# Substitutions in a minibinder against a TetR family protein

The target is a TetR family transcriptional regulator C-terminal domain-containing protein from Erwiniaceae.

Target sequence: MCRFAPARQYHFRCPALSTLAARLAPLLWARQWVEIMAESARNPALQQTFIASDIAMRQGIAEIIAQGIVAGEFRHDINTDGMTIMLFALVDGLTGRKAINKDFSVEPDLPAFRDTLRRLLC

Starting binder: MKKIYKKLSKKSKKKIKKAAKKYKKAKKNGSSYAEIILAYLAFRAAAFKNIPDKDDLIELAKEFAKAADKGYSGIDVFVDIIVD

A model of the two together, with the target as the first chain:
Amino acid sequence: MCRFAPARQYHFRCPALSTLAARLAPLLWARQWVEIMAESARNPALQQTFIASDIAMRQGIAEIIAQGIVAGEFRHDINTDGMTIMLFALVDGLTGRKAINKDFSVEPDLPAFRDTLRRLLC
Amino acid sequence: MKKIYKKLSKKSKKKIKKAAKKYKKAKKNGSSYAEIILAYLAFRAAAFKNIPDKDDLIELAKEFAKAADKGYSGIDVFVDIIVD
């Protein structure tokens, strides 16, 4: 049983995309991101850049989570820093799946992803 | 950050701007905080998807870190540049 599976993605991207480049372009950016992550693991200067960027972007999410807790929208027992790590891990994992499978298409605003986020935060 | 956005194709600019507008609107209109988080993540995804140059992505990452050092959200700064 997998919580991510309910989205299914059986609404395929239309095969009527008329050029090979249009079909490959999403795959190419996903590969580039995976390559950047792999290089960051073994290149200290690049690693430092992306660690700092990751922390900065997670701080933005952490602030929104904190506001949701204060407003009573989110459960009060969230480990905020840990939750930001989990949310970005989820997004990066989906990117990795797209890099391998050109027909995989799970956008962050898809119903399954939205439902998962709500179950994690509420 | 403006230079990175300005050099993009018209199609890429349009896709990134659409996501930026959704995020800014969600923040301003009092959308649920879950919807604001979704819009934030969707904007990050749209930017990564529509900025094809690896060096530009590295430079954007540096700009996000620099913004955070000054006490700003790099995502919010980038959205404001895009949306005006």
């Amino acid at each position: 049983m997998c919580r991510f599976a309910p989205a299914r993605q059986y609404h395929f991207r239309c095969p009527a995309l008329s050029t090979l480049a249009a079909r490959l372009a999403p795959l190419l950016w996903a590969r580039q991101w995976v390559e950047i992550m792999a290089e960051s693991a073994r290149n200290p200067a690049l690693q430092q850049t992306f660690i700092a960027s990751d922390i900065a972007m997670r701080q933005g999410i952490a602030e929104i989570i904190a506001q949701g807790i204060v407003a009573g929208e989110f459960r009060h027992d969230i480990n905020t820093d840990g939750m930001t790590i989990m949310l970005f891990a989820l997004v990066d994992g989906l990117t990795g799946r797209k890099a391998i499978n050109k027909d995989f298409s799970v956008e962050p605003d898809l119903p399954a992803f939205r439902d998962t986020l709500r179950r994690l935060l509420c | 950050m403006k230079k990175i956005y300005k050099k993009l194709s018209k199609k890429s600019k349009k896709k990134i701007k659409k996501a930026a507008k959704k995020y800014k609107k969600a923040k301003k209109n009092g959308s649920s905080y879950a919807e604001i988080i979704l819009a934030y993540l969707a904007f990050r995804a749209a930017a990564f998807k529509n900025i094809p140059d690896k060096d530009d992505l590295i430079e954007l990452a540096k700009e996000f870190a620099k913004a955070a050092d000054k006490g700003y959200s790099g995502i919010d700064v980038f959205v404001d540049i895009i949306v005006d």

All structures and binding effects here are computed estimates that only experiments could confirm.

1. The first mutant of the binder has proline in place of Ser32, alanine in place of Tyr33 and arginine in place of Lys54, and is predicted to destabilize the complex greatly. Tyr33 lies against the target's Ile64, Gln67, Gly68, Ala71, Glu73 and Phe74, a patch that alanine only partly covers. Position 54 loses its salt bridge to target Glu39, and the binder shifts. The starting design remains the current lead.

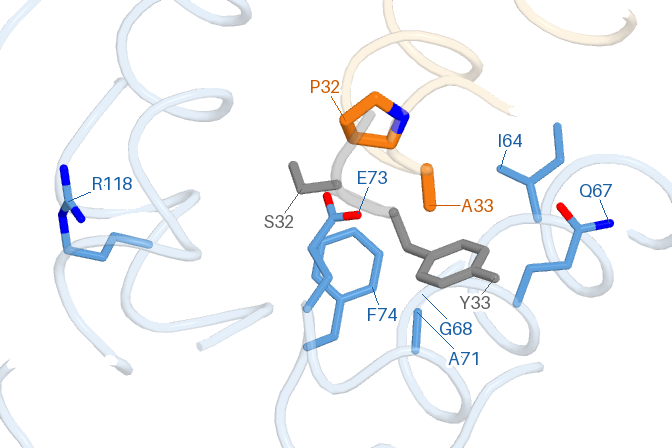
Alanine in place of Tyr33 and proline in place of Ser32 near target Glu73 and Phe74, with old side chains gray, new ones orange and target residues blue. Each close-up shows one of several predicted models, with close polar atoms joined by dashes; the description keeps to bonds found in a majority of the models.

2. Arginine in place of Lys54, valine in place of Ala65 and proline in place of Gly74 are predicted to stabilize the complex. Val65 reaches target Ser53 as well as Ala52, and Pro74 meets target Ala56, where glycine had no lasting contact. Arg54 keeps the salt bridge this time. The added packing may explain the gain, and all three substitutions enter the current lead.

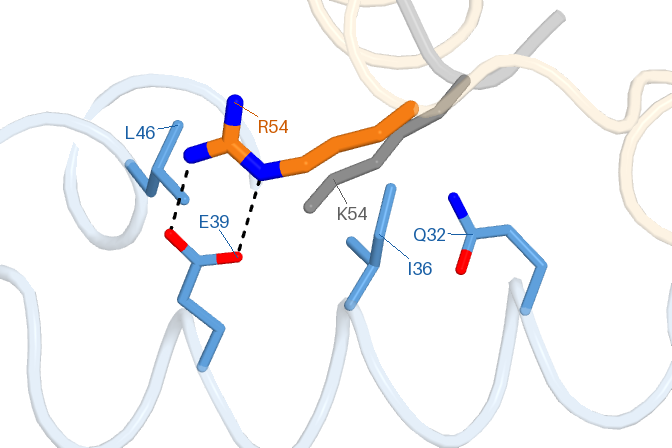
Arginine in place of Lys54, near target Ile36 and Glu39.

3. With glutamine in place of Lys11, leucine in place of Ala34, glutamate in place of Ile37 and serine in place of Tyr40, the prediction is a greatly destabilized complex. No reliable binding position emerges. Ile37 normally sits among the target's Ile61, Ile64, Phe74 and Leu117, where burying a charge is probably costly.

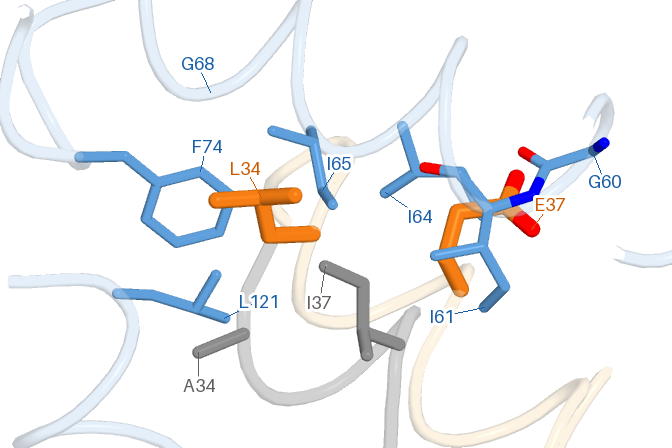
Glutamate in place of Ile37 and leucine in place of Ala34, overlaid on the earlier pose near target Ile64 and Phe74.

4. This mutant carries histidine in place of Tyr40, tyrosine in place of Leu41, glycine in place of Pro52 and valine in place of Ile58. It is predicted to destabilize the complex. His40 loses tyrosine's hydrogen bond to the target's Met57 backbone and its contact with target Gly60 and Ile64. Tyr41 brings a hydroxyl to a nonpolar patch, possibly a poor match, and the binder shifts.

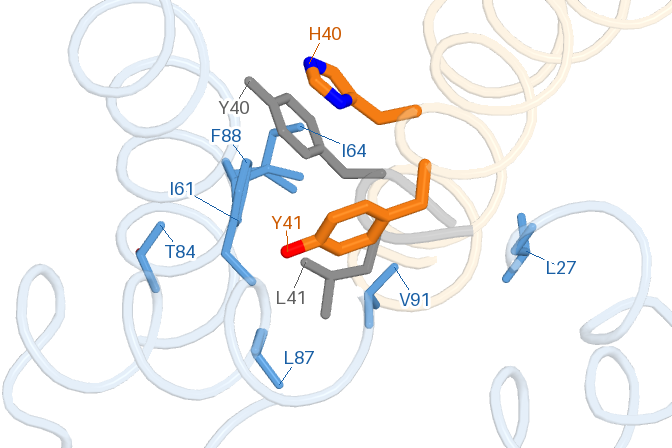
Tyrosine in place of Leu41 and histidine in place of Tyr40, near target Ile61 and Phe88.

5. Phenylalanine in place of Glu35, methionine in place of Phe48 and leucine in place of Val65 are predicted to destabilize the complex severely. Phenylalanine cannot reproduce Glu35's salt bridge to target Arg114, but the binder's placement is too uncertain to establish a cause.

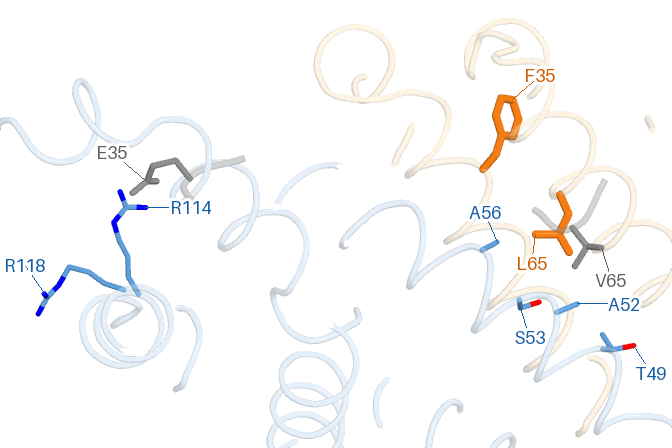
Leucine in place of Val65 and phenylalanine in place of Glu35, with target Ser53 and Arg114.

6. Next come arginine in place of Glu35, leucine in place of Ile37, lysine in place of Leu41 and valine in place of Leu57, which are predicted to destabilize the complex greatly. Without a dependable pose, the old contacts offer the clues. Arg35 would face the like charge of target Arg114, and Lys41 would put a charge among the target's nonpolar Ile61, Leu87, Phe88 and Val91.

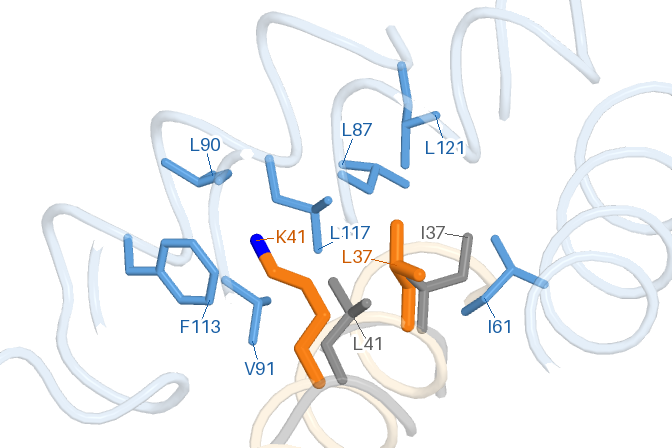
Leucine in place of Ile37 and lysine in place of Leu41, overlaid on the earlier pose near target Ile61 and Val91.

7. Serine in place of Ala34, phenylalanine in place of Leu57 and methionine in place of Ile58 leave predicted stability about unchanged. Ser34 adds a hydrogen bond to target Glu73, Phe57 reaches target Trp33, and Met58 trades target Phe50 for Thr49. Losses elsewhere may offset the additions, and the current lead stays.

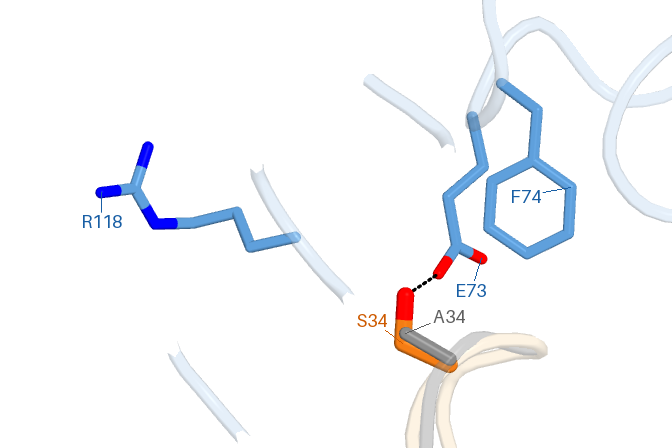
Serine in place of Ala34, near target Glu73 and Phe74.

8. A mutant with alanine in place of Leu38, valine in place of Ala42, phenylalanine in place of Arg44 and asparagine in place of Arg54 is predicted to destabilize the complex sharply. Positions 44 and 54 lose their salt bridges to target Asp92 and Glu39, respectively. The small Ala38 gives up the patch around target Phe113, and the binder slides.

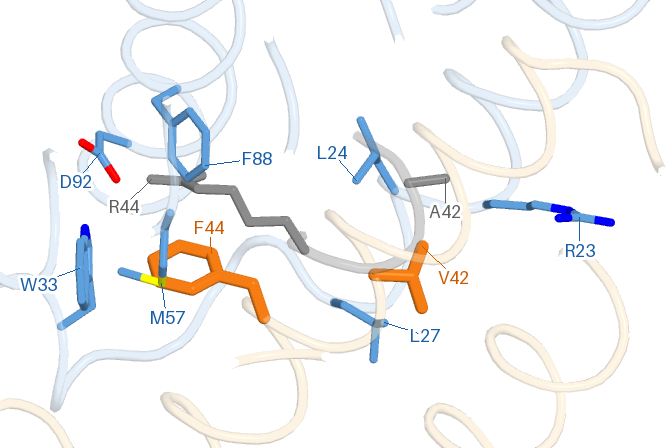
Phenylalanine in place of Arg44 and valine in place of Ala42, near target Leu27, Phe88 and Asp92.

9. For leucine in place of Tyr33, phenylalanine in place of Arg44, aspartate in place of Arg54 and lysine in place of Val65, strong destabilization is predicted. The binder adopts a different pose, with Leu33 against target Glu39. Losing both Tyr33's broad contact and Arg44's salt bridge may leave the original arrangement poorly anchored.

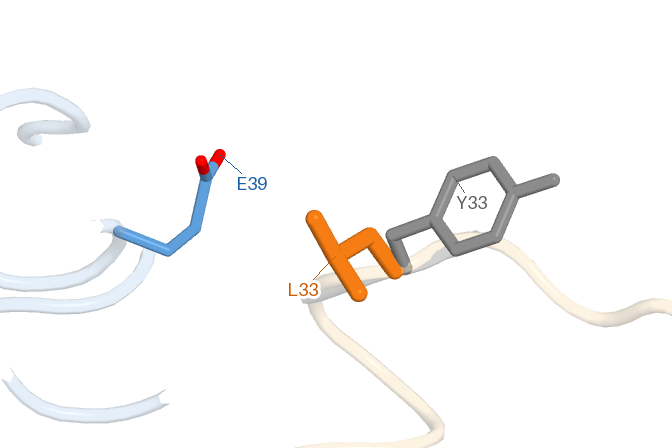
Leucine in place of Tyr33 near target Glu39, with the old binder overlaid on the new pose.

10. This mutant carries leucine in place of Ala34, phenylalanine in place of Leu41, isoleucine in place of Phe48 and leucine in place of Ala61. It is predicted to stabilize the complex. Leu34 keeps the backbone hydrogen bond to target Glu73 and extends to target Leu117 and Arg118. Phe41 sets a larger, still nonpolar side chain against the same neighbors as before. Ile48 touches target Trp29 and Trp33, and Leu61 exchanges target Phe50 for Trp33 and Ser53. The binder's Lys49 also gains a salt bridge to target Glu107. Fuller hydrophobic packing is a plausible explanation, though no substitution can be credited alone. All four pass into the current lead.

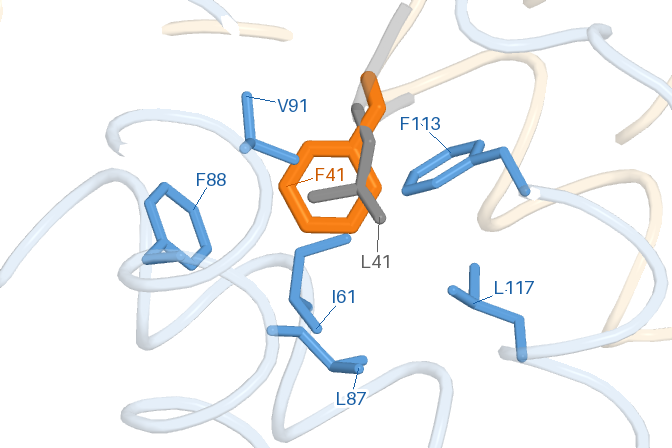
Phenylalanine in place of Leu41, near target Ile61, Leu87, Phe88 and Val91.

11. Proline in place of Tyr33, leucine in place of Phe41, alanine in place of Leu61 and glycine in place of Pro74 are predicted to destabilize the complex greatly. Three of these undo adopted substitutions. Pro33 covers less of the target than tyrosine, and neighboring Leu34 loses its backbone hydrogen bond to target Glu73.

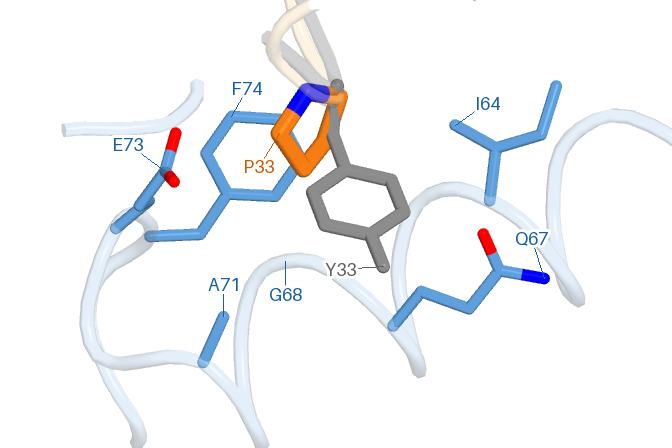
Proline in place of Tyr33, near target Gly68, Glu73 and Phe74.

12. With tryptophan in place of Tyr40, isoleucine in place of Phe41 and tryptophan in place of Arg44, the complex is predicted to be strongly destabilized. Both tryptophans find nonpolar partners, but the hydrogen bond to target Met57 and the salt bridge to target Asp92 disappear. Bulk apparently does not make up for these polar links.

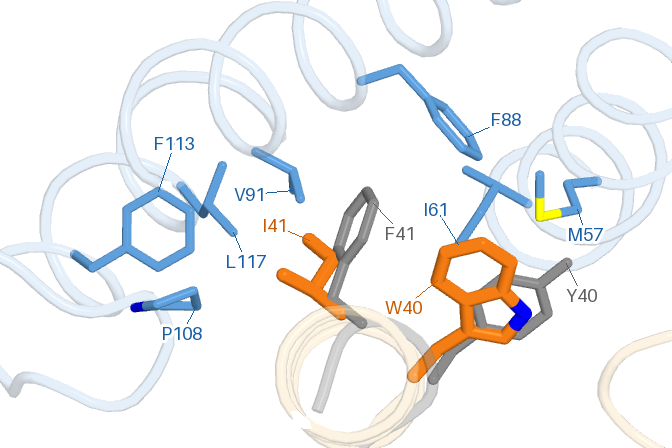
Isoleucine in place of Phe41 and tryptophan in place of Tyr40, near target Met57, Phe88 and Val91.

13. Alanine in place of Leu38, leucine in place of Phe41, valine in place of Arg54 and glycine in place of Pro74 are predicted to destabilize the complex severely. The binder cannot be placed reliably. Every substituted side chain shrinks, so lost packing, including Leu38's against target Phe113 and Arg114, is a likely contributor.

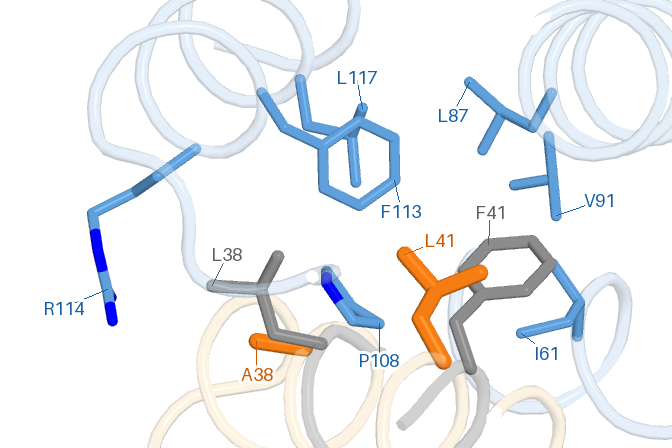
Leucine in place of Phe41 and alanine in place of Leu38, overlaid on the earlier pose near target Val91 and Phe113.

14. Combining lysine in place of Ser32, valine in place of Leu34, valine in place of Leu61 and tryptophan in place of Ala68 makes little difference to predicted stability. Lys32 rests against target Glu73, and Trp68 against target Ala56 and Gln59. However, Val34 loses target Arg118, and Val61 trades target Trp33 and Ser53 for Phe50. These changes may cancel, and none is kept.

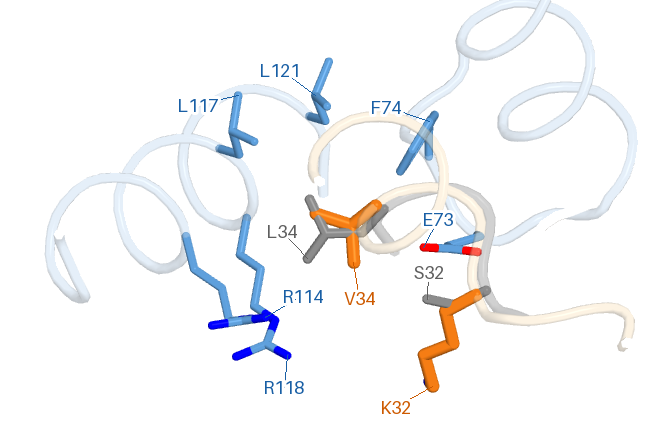
Valine in place of Leu34 and lysine in place of Ser32, near target Glu73, Phe74 and Leu117.

15. A mutant with arginine in place of Ser32, glutamine in place of Glu35, methionine in place of Leu38 and threonine in place of Ile48 is predicted to destabilize the complex greatly. Its pose is uncertain. Possible causes are the missing charge opposite target Arg114 and a smaller, more polar side chain beside target Trp29 and Trp33.

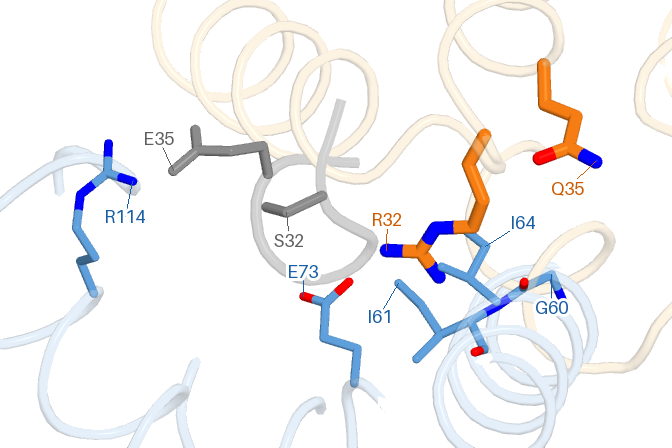
Arginine in place of Ser32 and glutamine in place of Glu35, overlaid on the earlier pose with target Glu73 and Arg114.

16. With methionine in place of Leu38, threonine in place of Lys49 and isoleucine in place of Arg54, predicted stability holds roughly steady. Met38 retains target Phe113 and Arg114 and adds Leu117, while Ile54 still touches target Ile36. Thr49 forfeits the salt bridge to target Glu107, suggesting that this link is dispensable here. The current lead is retained.

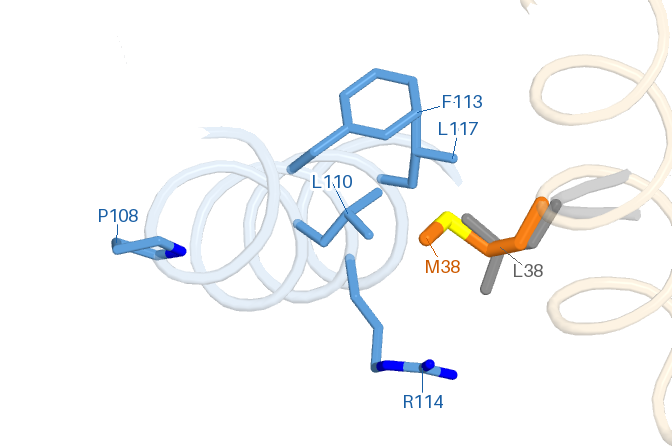
Methionine in place of Leu38, near target Phe113, Arg114 and Leu117.

17. Glutamine in place of Tyr33, tryptophan in place of Leu34, phenylalanine in place of Arg44 and leucine in place of Val65 are predicted to destabilize the complex sharply. There is no trustworthy pose to explain this, although the mutant again removes both the Tyr33 ring and the charge that pairs with target Asp92.

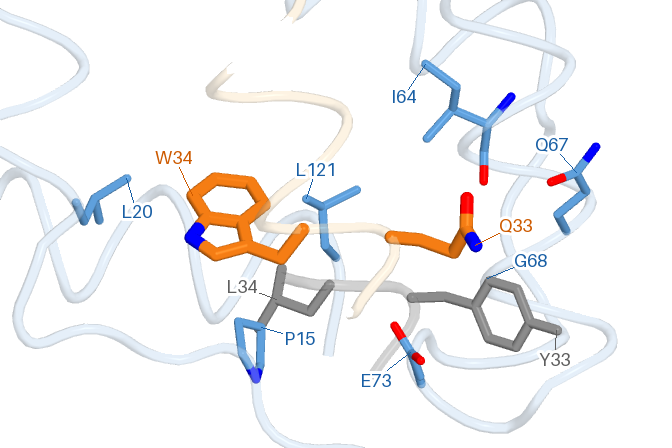
Glutamine in place of Tyr33 and tryptophan in place of Leu34, with target Ile64, Gln67 and Glu73.

The best design overall is mutant 10, which also carries the substitutions of mutant 2 and is predicted to form a far more stable complex than the starting binder.

Final binder: MKKIYKKLSKKSKKKIKKAAKKYKKAKKNGSSYLEIILAYFAFRAAAIKNIPDRDDLIELLKEFVKAADKGYSPIDVFVDIIVD

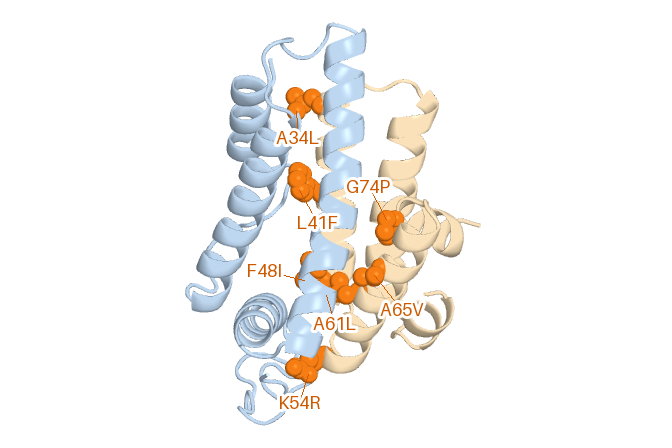
The final complex, with the target pale blue, the binder pale orange and side chains that differ from the start as orange spheres.

The predictions favor a binder whose third helix lays nonpolar side chains along the target's hydrophobic surface: leucine or valine at 34, isoleucine at 37, leucine or methionine at 38, and phenylalanine at 41. Around this core they favor Tyr33 for broad packing, Tyr40 for its hydrogen bond to the target's Met57 backbone, and Glu35 and Arg44 opposite target Arg114 and Asp92. The binder's Ile48, Leu61, Val65 and Pro74 extend the nonpolar contact, while positions 49, 54, 57 and 58 tolerate some variation.

The predictions disfavor charges at binder positions 37 and 41, alanine at 38, replacement of either interface tyrosine, and loss of the charge at 35 or 44. Because every mutant combines several substitutions, these preferences are inferences from the combinations tried.